# Fitting a nanobody to a CoA-binding protein

One valine on a strand of the target, a CoA-binding protein from a Crocinitomicaceae bacterium, offered both its side chain and its backbone to the starting nanobody. Helices and loops around that strand made up the rest of the site. Every structure here was modelled, and every verdict on binding is a prediction drawn from those models.

Target sequence: MNLAKKNTVLVLGASPNFNRYSYRAVTELNQQNYDVTAVGRRNGDINGIKIHQTIPTAQYDIITVYLNVQNQRLYEQKLIQLKPKRIILNPGAENPSFEKLAHKNGIEVIVACSLVMLSLRNFELKL

Starting nanobody: QVQLVESGGGLVQAGGSLRLSCAASGRLRDFMLIGWFRQAQGKEREFVATIVTFDDSTYYTNSVKGRFTISRDDATNTVYLQMNSLKPEDTAIYYCAASITFSRLGYSRESYYNYWGQGTQVTVSS

Co-folded model of the target and the binder:
Amino acid sequence: MNLAKKNTVLVLGASPNFNRYSYRAVTELNQQNYDVTAVGRRNGDINGIKIHQTIPTAQYDIITVYLNVQNQRLYEQKLIQLKPKRIILNPGAENPSFEKLAHKNGIEVIVACSLVMLSLRNFELKL
Amino acid sequence: QVQLVESGGGLVQAGGSLRLSCAASGRLRDFMLIGWFRQAQGKEREFVATIVTFDDSTYYTNSVKGRFTISRDDATNTVYLQMNSLKPEDTAIYYCAASITFSRLGYSRESYYNYWGQGTQVTVSS
């Protein structure tokens, strides 16, 4: 009943293709007992975790992004509205203008490889 | 285990040059930032320079711009600080530091770096 809630993580740009880094990120987050939500363009699941095509209404502590800048534009205002503690832009998703916008709204944005952070058990580094 | 090992420090006359090296363990490519801080006797540690590993962008504190150049060699997992036109006020212990994250707002803050070398002394005599 009073157990501390595990951090809730949204993987934005999730894919059912096991060759994609976002697939591996969902899998590893789940294996490390994060409360993971996967959102992507294609239907499917990742080891029992459903891929949603729109972001479910919920509180997310961390959002990790696997979208290029162009596809990020569709989500930038929603990401600000969600007000996570941190947004991680994985390599290839770097977005300096969004980083400035998010910071003005009190949201930390970092560039990092989520899989590296997870492998080092530092996914929540200085959160 | 991540390890950073600095080398290349020493004694040099004002106007001279030194090249510092920072060799990282086999996980260097996992870092987003590798850079240098320095600490003079009795002072707080301060940012000097950093390089962003995914695009080679560089950032410098104002007092070293035009004199110091940071670079890296991916083949050897080594970051270099070429220090030219050295001044007595450059005298300090120089520390290599790294972060697995990059933020354009945090790259100069000591607290943003989570891996540190042991330091190498640079002494510039007048």

Numbering runs sequentially along each chain, with no antibody scheme. Each candidate was built from the current lead, initially the starting nanobody, and compared with it. All mutations were in the nanobody, in CDR3 unless noted.

1. F102I and Y112F came first. Phe102 had rested against the target's Val111 and shared a backbone hydrogen bond with it, while Tyr112 grazed Lys126. The candidate ranked far worse, and no reliable binding pose emerged. Losing the ring beside Val111 may have unsettled the loop, though either mutation could have contributed.

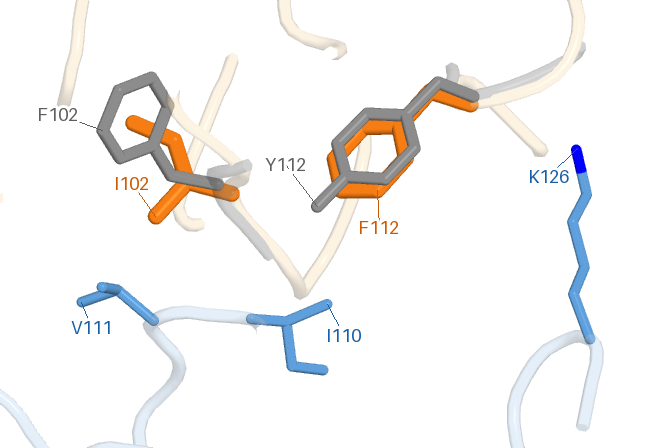
F102I and Y112F near Ile110, Val111 and Lys126, with old side chains gray, new ones orange and target residues blue. Here and below, any dashes link polar atoms that lie close in one sampled model; a bond that most other predictions lack is treated as absent in the text.

2. R27P, in CDR1, was paired with I100L. Arg27 had skimmed the target's Ser119 and Leu120, and Ile100 lay against Met117, Leu120 and Leu125. Predicted binding was essentially unchanged, so the lead stayed. Pro27 made no lasting contact, and Leu100 traded Met117 for Asn122. This greasy patch apparently accepted either isomer.

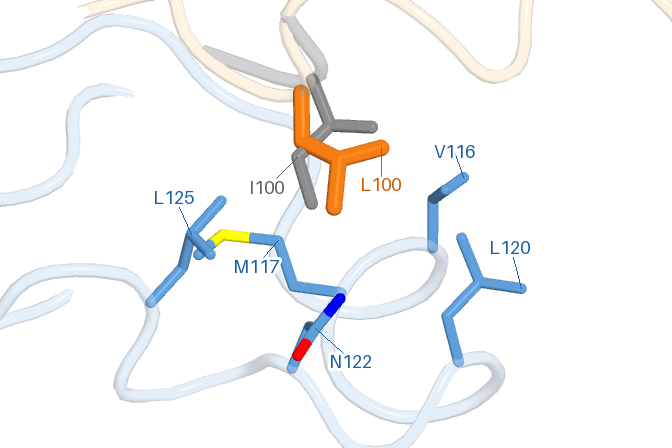
I100L beside the target's Met117, Leu120, Asn122 and Leu125.

3. T101N altered a residue nestled among the target's Ile110, Ala112 and Met117. The modelled interface deteriorated sharply, leaving no trustworthy pose. Asparagine's polar amide was probably a poor fit among these nonpolar side chains.

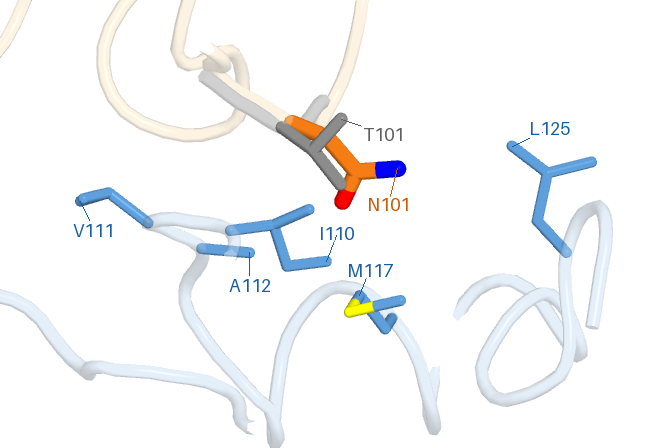
T101N with the target's Ile110, Ala112 and Met117.

4. L105F enlarged a side chain that leaned on His103, in a target helix. This was a better predicted binder and became the current lead. Phe105 kept His103 and also reached Lys100, probably because a broad ring covers more of the helix surface.

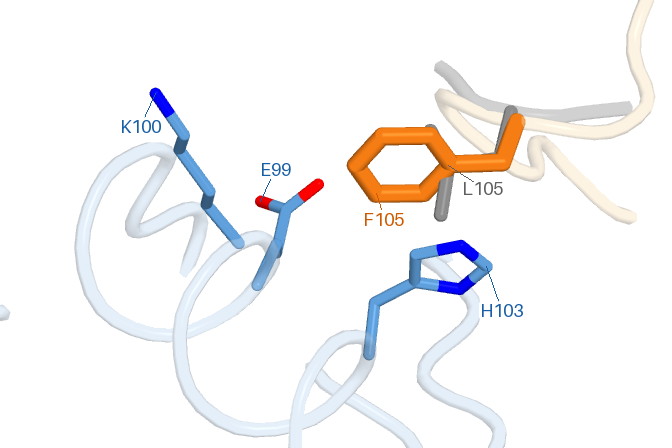
L105F next to the target's Glu99, Lys100 and His103.

5. S103P was combined with Y112F. Ser103 had brushed the target's Val109 and Ile110, and Tyr112 had no persistent partner in this lead. The pair ranked worse and was dropped. Pro103 kept the faint contacts and Phe112 grazed Glu108, but nanobody Ile100 lost Leu125 and Ser111 lost its hydrogen bond to Lys126. Proline's rigid backbone may have shifted the loop.

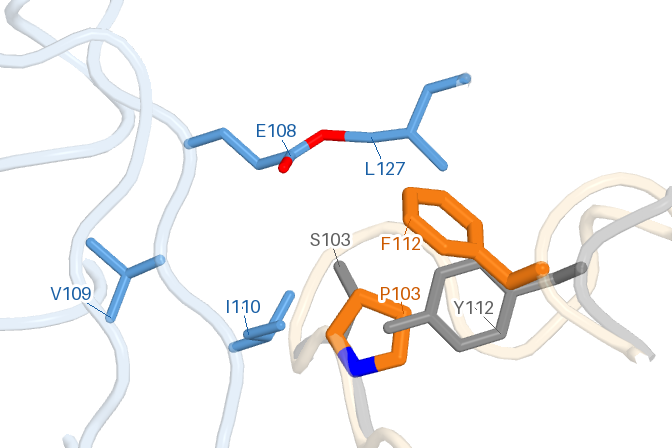
S103P and Y112F by the target's Glu108, Val109 and Ile110.

6. R104K changed the arginine that lay against the target's Pro96 and formed a salt bridge with Glu99. Predicted binding was greatly reduced. Lys104 left Pro96 and scarcely reached Glu99, so keeping the positive charge seemed no substitute for close contact with the helix.

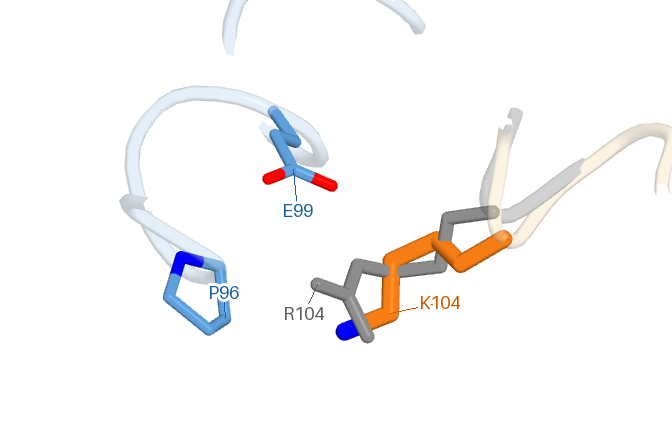
R104K opposite the target's Pro96 and Glu99.

7. T101V arrived with G106Y. Thr101 sat among the target's Ile110, Ala112 and Met117, while Gly106 had no regular contact. The modelled interface improved, and both mutations were carried forward. Val101 added Leu125, and Tyr106 settled against His103. Swapping a hydroxyl for a methyl in nonpolar surroundings could have helped, as could the new ring, but neither was tested alone.

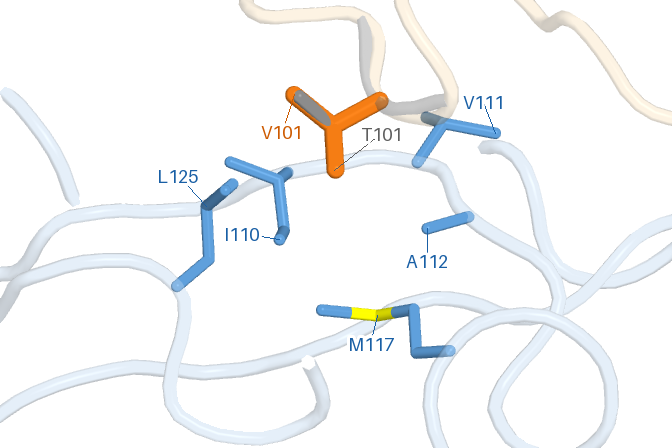
T101V amid the target's Ile110, Ala112, Met117 and Leu125.

8. F102V and Y112R replaced the ring on the target's Val111 and a tyrosine now hydrogen-bonded to Glu108. The change was computed to be strongly unfavorable. Yet Val102 kept both the side-chain contact and the backbone bond, and Arg112 made a salt bridge with Glu108 and touched Leu127. Nanobody Arg104 lost Pro96, but the contacts hardly explained so large a drop.

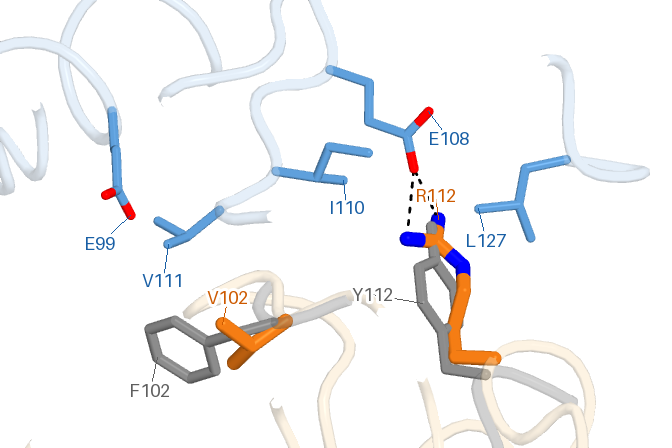
F102V and Y112R with the target's Glu108, Val111 and Leu127.

9. F105H swapped the ring spanning the target's Lys100 and His103 for a different one. The result was a poorer predicted binder. His105 held only His103, suggesting that a smaller, more polar ring covered the helix less well.

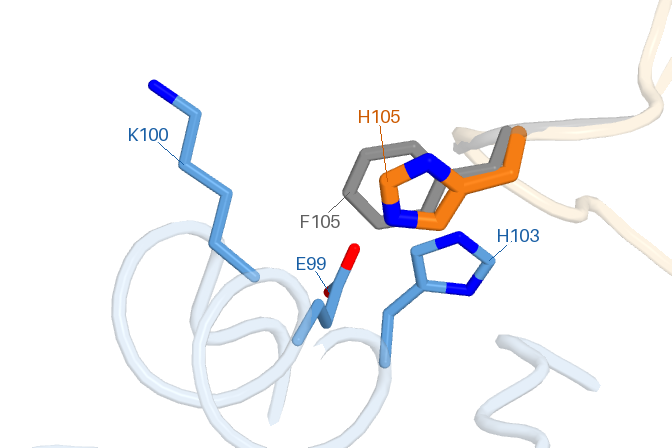
F105H facing the target's Glu99, Lys100 and His103.

10. D30E, in CDR1, accompanied N114T. In the current lead, Asp30 only brushed the target's Val116, and Asn114 lightly touched Asn122 and Leu125. The candidate ranked about level and was not kept. Glu30 met Val116 more fully, while Thr114 merely grazed Asn122. These peripheral shifts may have been minor or may have cancelled out.

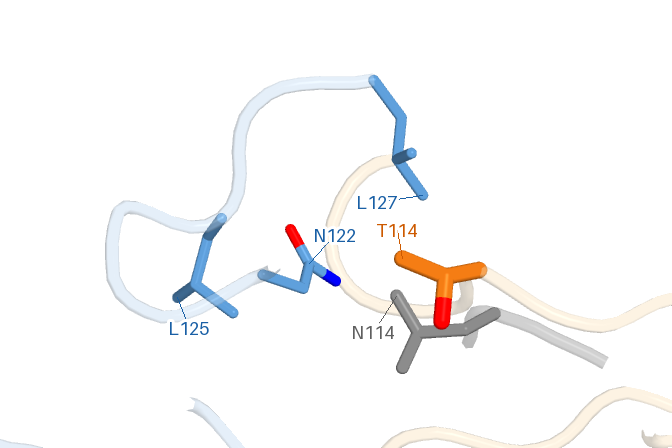
N114T near the target's Asn122, Leu125 and Leu127.

11. Y106W expanded the ring resting on the target's His103. Predicted binding held steady, and tyrosine stayed. Trp106 touched the same histidine, so the extra bulk seemed to offer little, despite new contacts from nanobody Phe105 to Glu99 and from Tyr112 to Leu127.

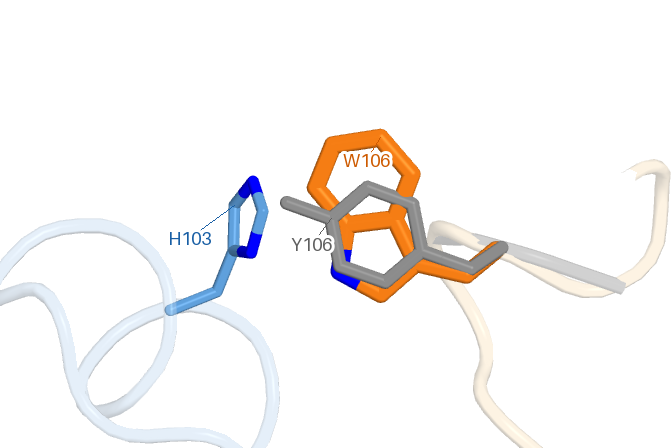
Y106W alongside the target's His103.

12. F102W and S103F added bulk where Phe102 held the target's Val111 and Ser103 skimmed Val109 and Ile110. Together they were computed to be unfavorable. Trp102 retained its hold on Val111, and Phe103 spread over Glu108, Val109, Ile110 and Leu127, while nanobody Tyr112 lost its hydrogen bond to Glu108. Crowding along the strand may have outweighed the added contact.

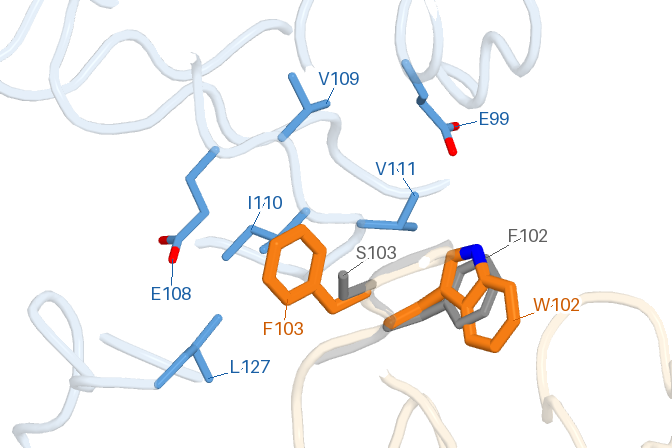
F102W and S103F along the target's Glu108, Val109, Ile110, Val111 and Leu127.

13. V101M was tried with R104Y. Val101 had touched the target's Ile110, Ala112, Met117 and Leu125, and Arg104 engaged Pro96 and Glu99. The modelled interface was comparable, and the lead stood. Met101 gave up Ala112 and Met117 but reached Lys126. Tyr104 lay against Pro96 and Glu99 and made a backbone hydrogen bond to the latter, perhaps offsetting the lost salt bridge.

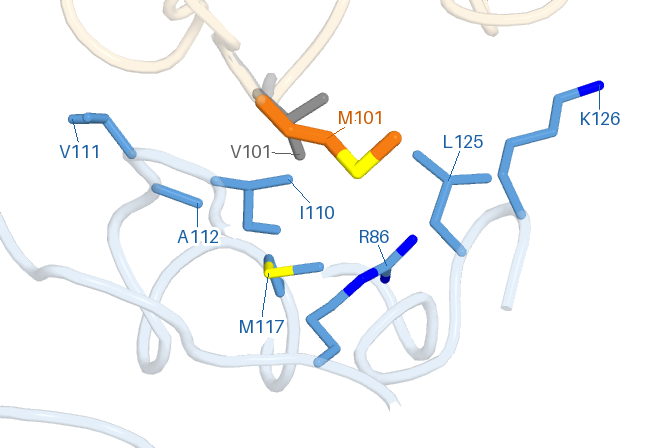
V101M among the target's Ile110, Ala112, Met117, Leu125 and Lys126.

14. F105D put an acid in place of the ring covering the target's Lys100 and His103. Predicted binding was reduced. Asp105 touched and hydrogen-bonded to His103 but lost Lys100, as histidine had. A polar bond apparently could not replace a broad nonpolar surface.

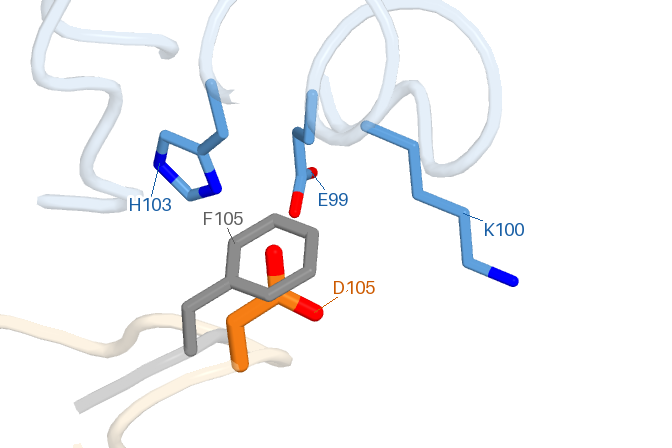
F105D by the target's Glu99, Lys100 and His103.

15. R104Y, now on its own, replaced the arginine that met the target's Pro96 and Glu99. It ranked neither better nor worse and was set aside. Tyr104 again touched both residues and made a backbone hydrogen bond to Glu99, which nanobody Ser103 and Phe105 also engaged. The salt bridge thus appeared dispensable when other contacts took over.

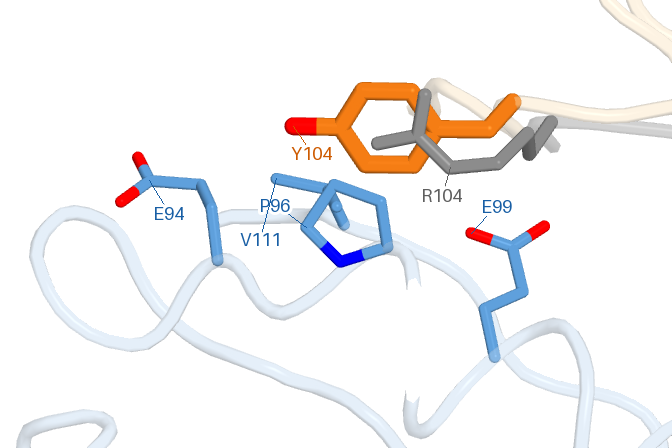
R104Y with the target's Glu94, Pro96, Glu99 and Val111.

16. R104L substituted a purely nonpolar side chain for the same partner of Pro96 and Glu99. Predicted binding was much the same, and arginine remained. Leu104 rested against the target's Glu99 and Lys100. Arginine, tyrosine and leucine all sat closely against this helix, whereas lysine, in an earlier lead, had not, so fit probably mattered more than charge.

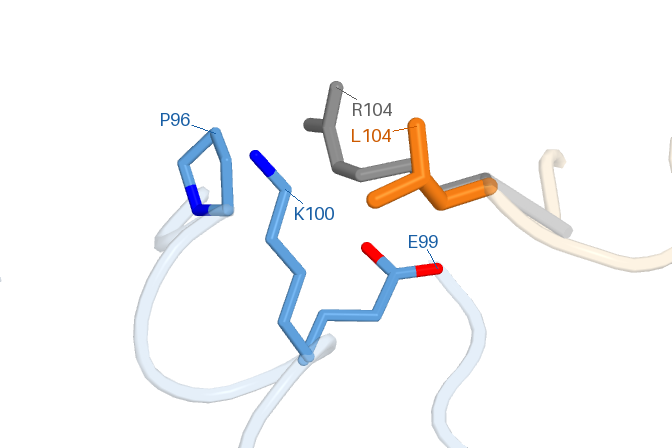
R104L beside the target's Pro96, Glu99 and Lys100.

17. N114Q lengthened an amide side chain that had only skimmed the target's Asn122 and Leu125. The candidate ranked better and took over as the current lead. Gln114 lay properly against Leu125, likely thanks to its extra methylene. Elsewhere in the nanobody, Val101 shifted from Leu125 to Leu127, Tyr112 also met Leu127, and Phe105 reached Glu99.

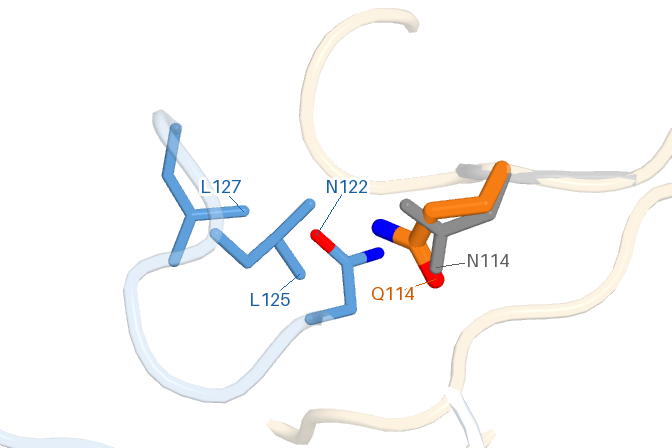
N114Q next to the target's Asn122, Leu125 and Leu127.

That candidate was the best overall. Carrying T101V, L105F, G106Y and N114Q, it ranked far better than the starting nanobody and had a confidently predicted interface.

Final nanobody: QVQLVESGGGLVQAGGSLRLSCAASGRLRDFMLIGWFRQAQGKEREFVATIVTFDDSTYYTNSVKGRFTISRDDATNTVYLQMNSLKPEDTAIYYCAASIVFSRFYYSRESYYQYWGQGTQVTVSS

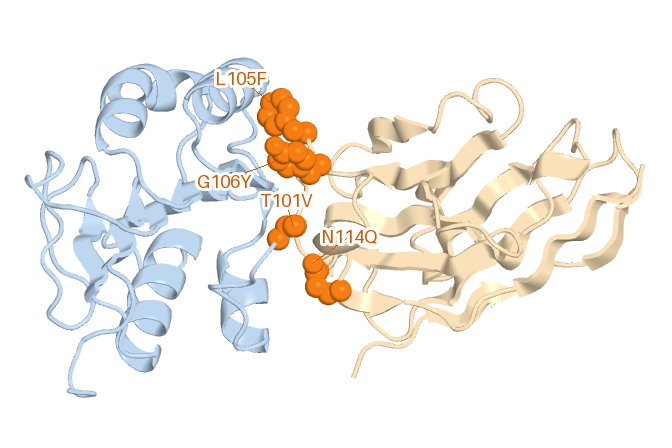
The final complex, with the target pale blue, the nanobody pale orange and the mutated side chains as orange spheres.

Against this target, the predictions favored a CDR3 that pairs with the strand and covers the surfaces on either side. Nanobody Phe102 formed the backbone bond to the target's Val111, supported by Met32 in CDR1 and Phe54 in CDR2. Every candidate replacing Phe102 ranked worse, although each carried a second mutation. Nonpolar side chains suited the neighboring patch: isoleucine or leucine at 100, against the target's Leu120 and Leu125, and valine at 101, against Ile110 and Ala112.

Along the target helix bearing Glu99 and His103, the models preferred close coverage by the nanobody: arginine, tyrosine or leucine at 104, phenylalanine at 105, and tyrosine or tryptophan at 106. Glutamine at 114 supplied the reach to the target's Leu125.

The predictions argued against asparagine at 101, lysine at 104, and histidine or aspartate at 105. More tentatively, since they appeared only in paired mutations, proline or phenylalanine at 103 and replacements for Tyr112 also looked best avoided.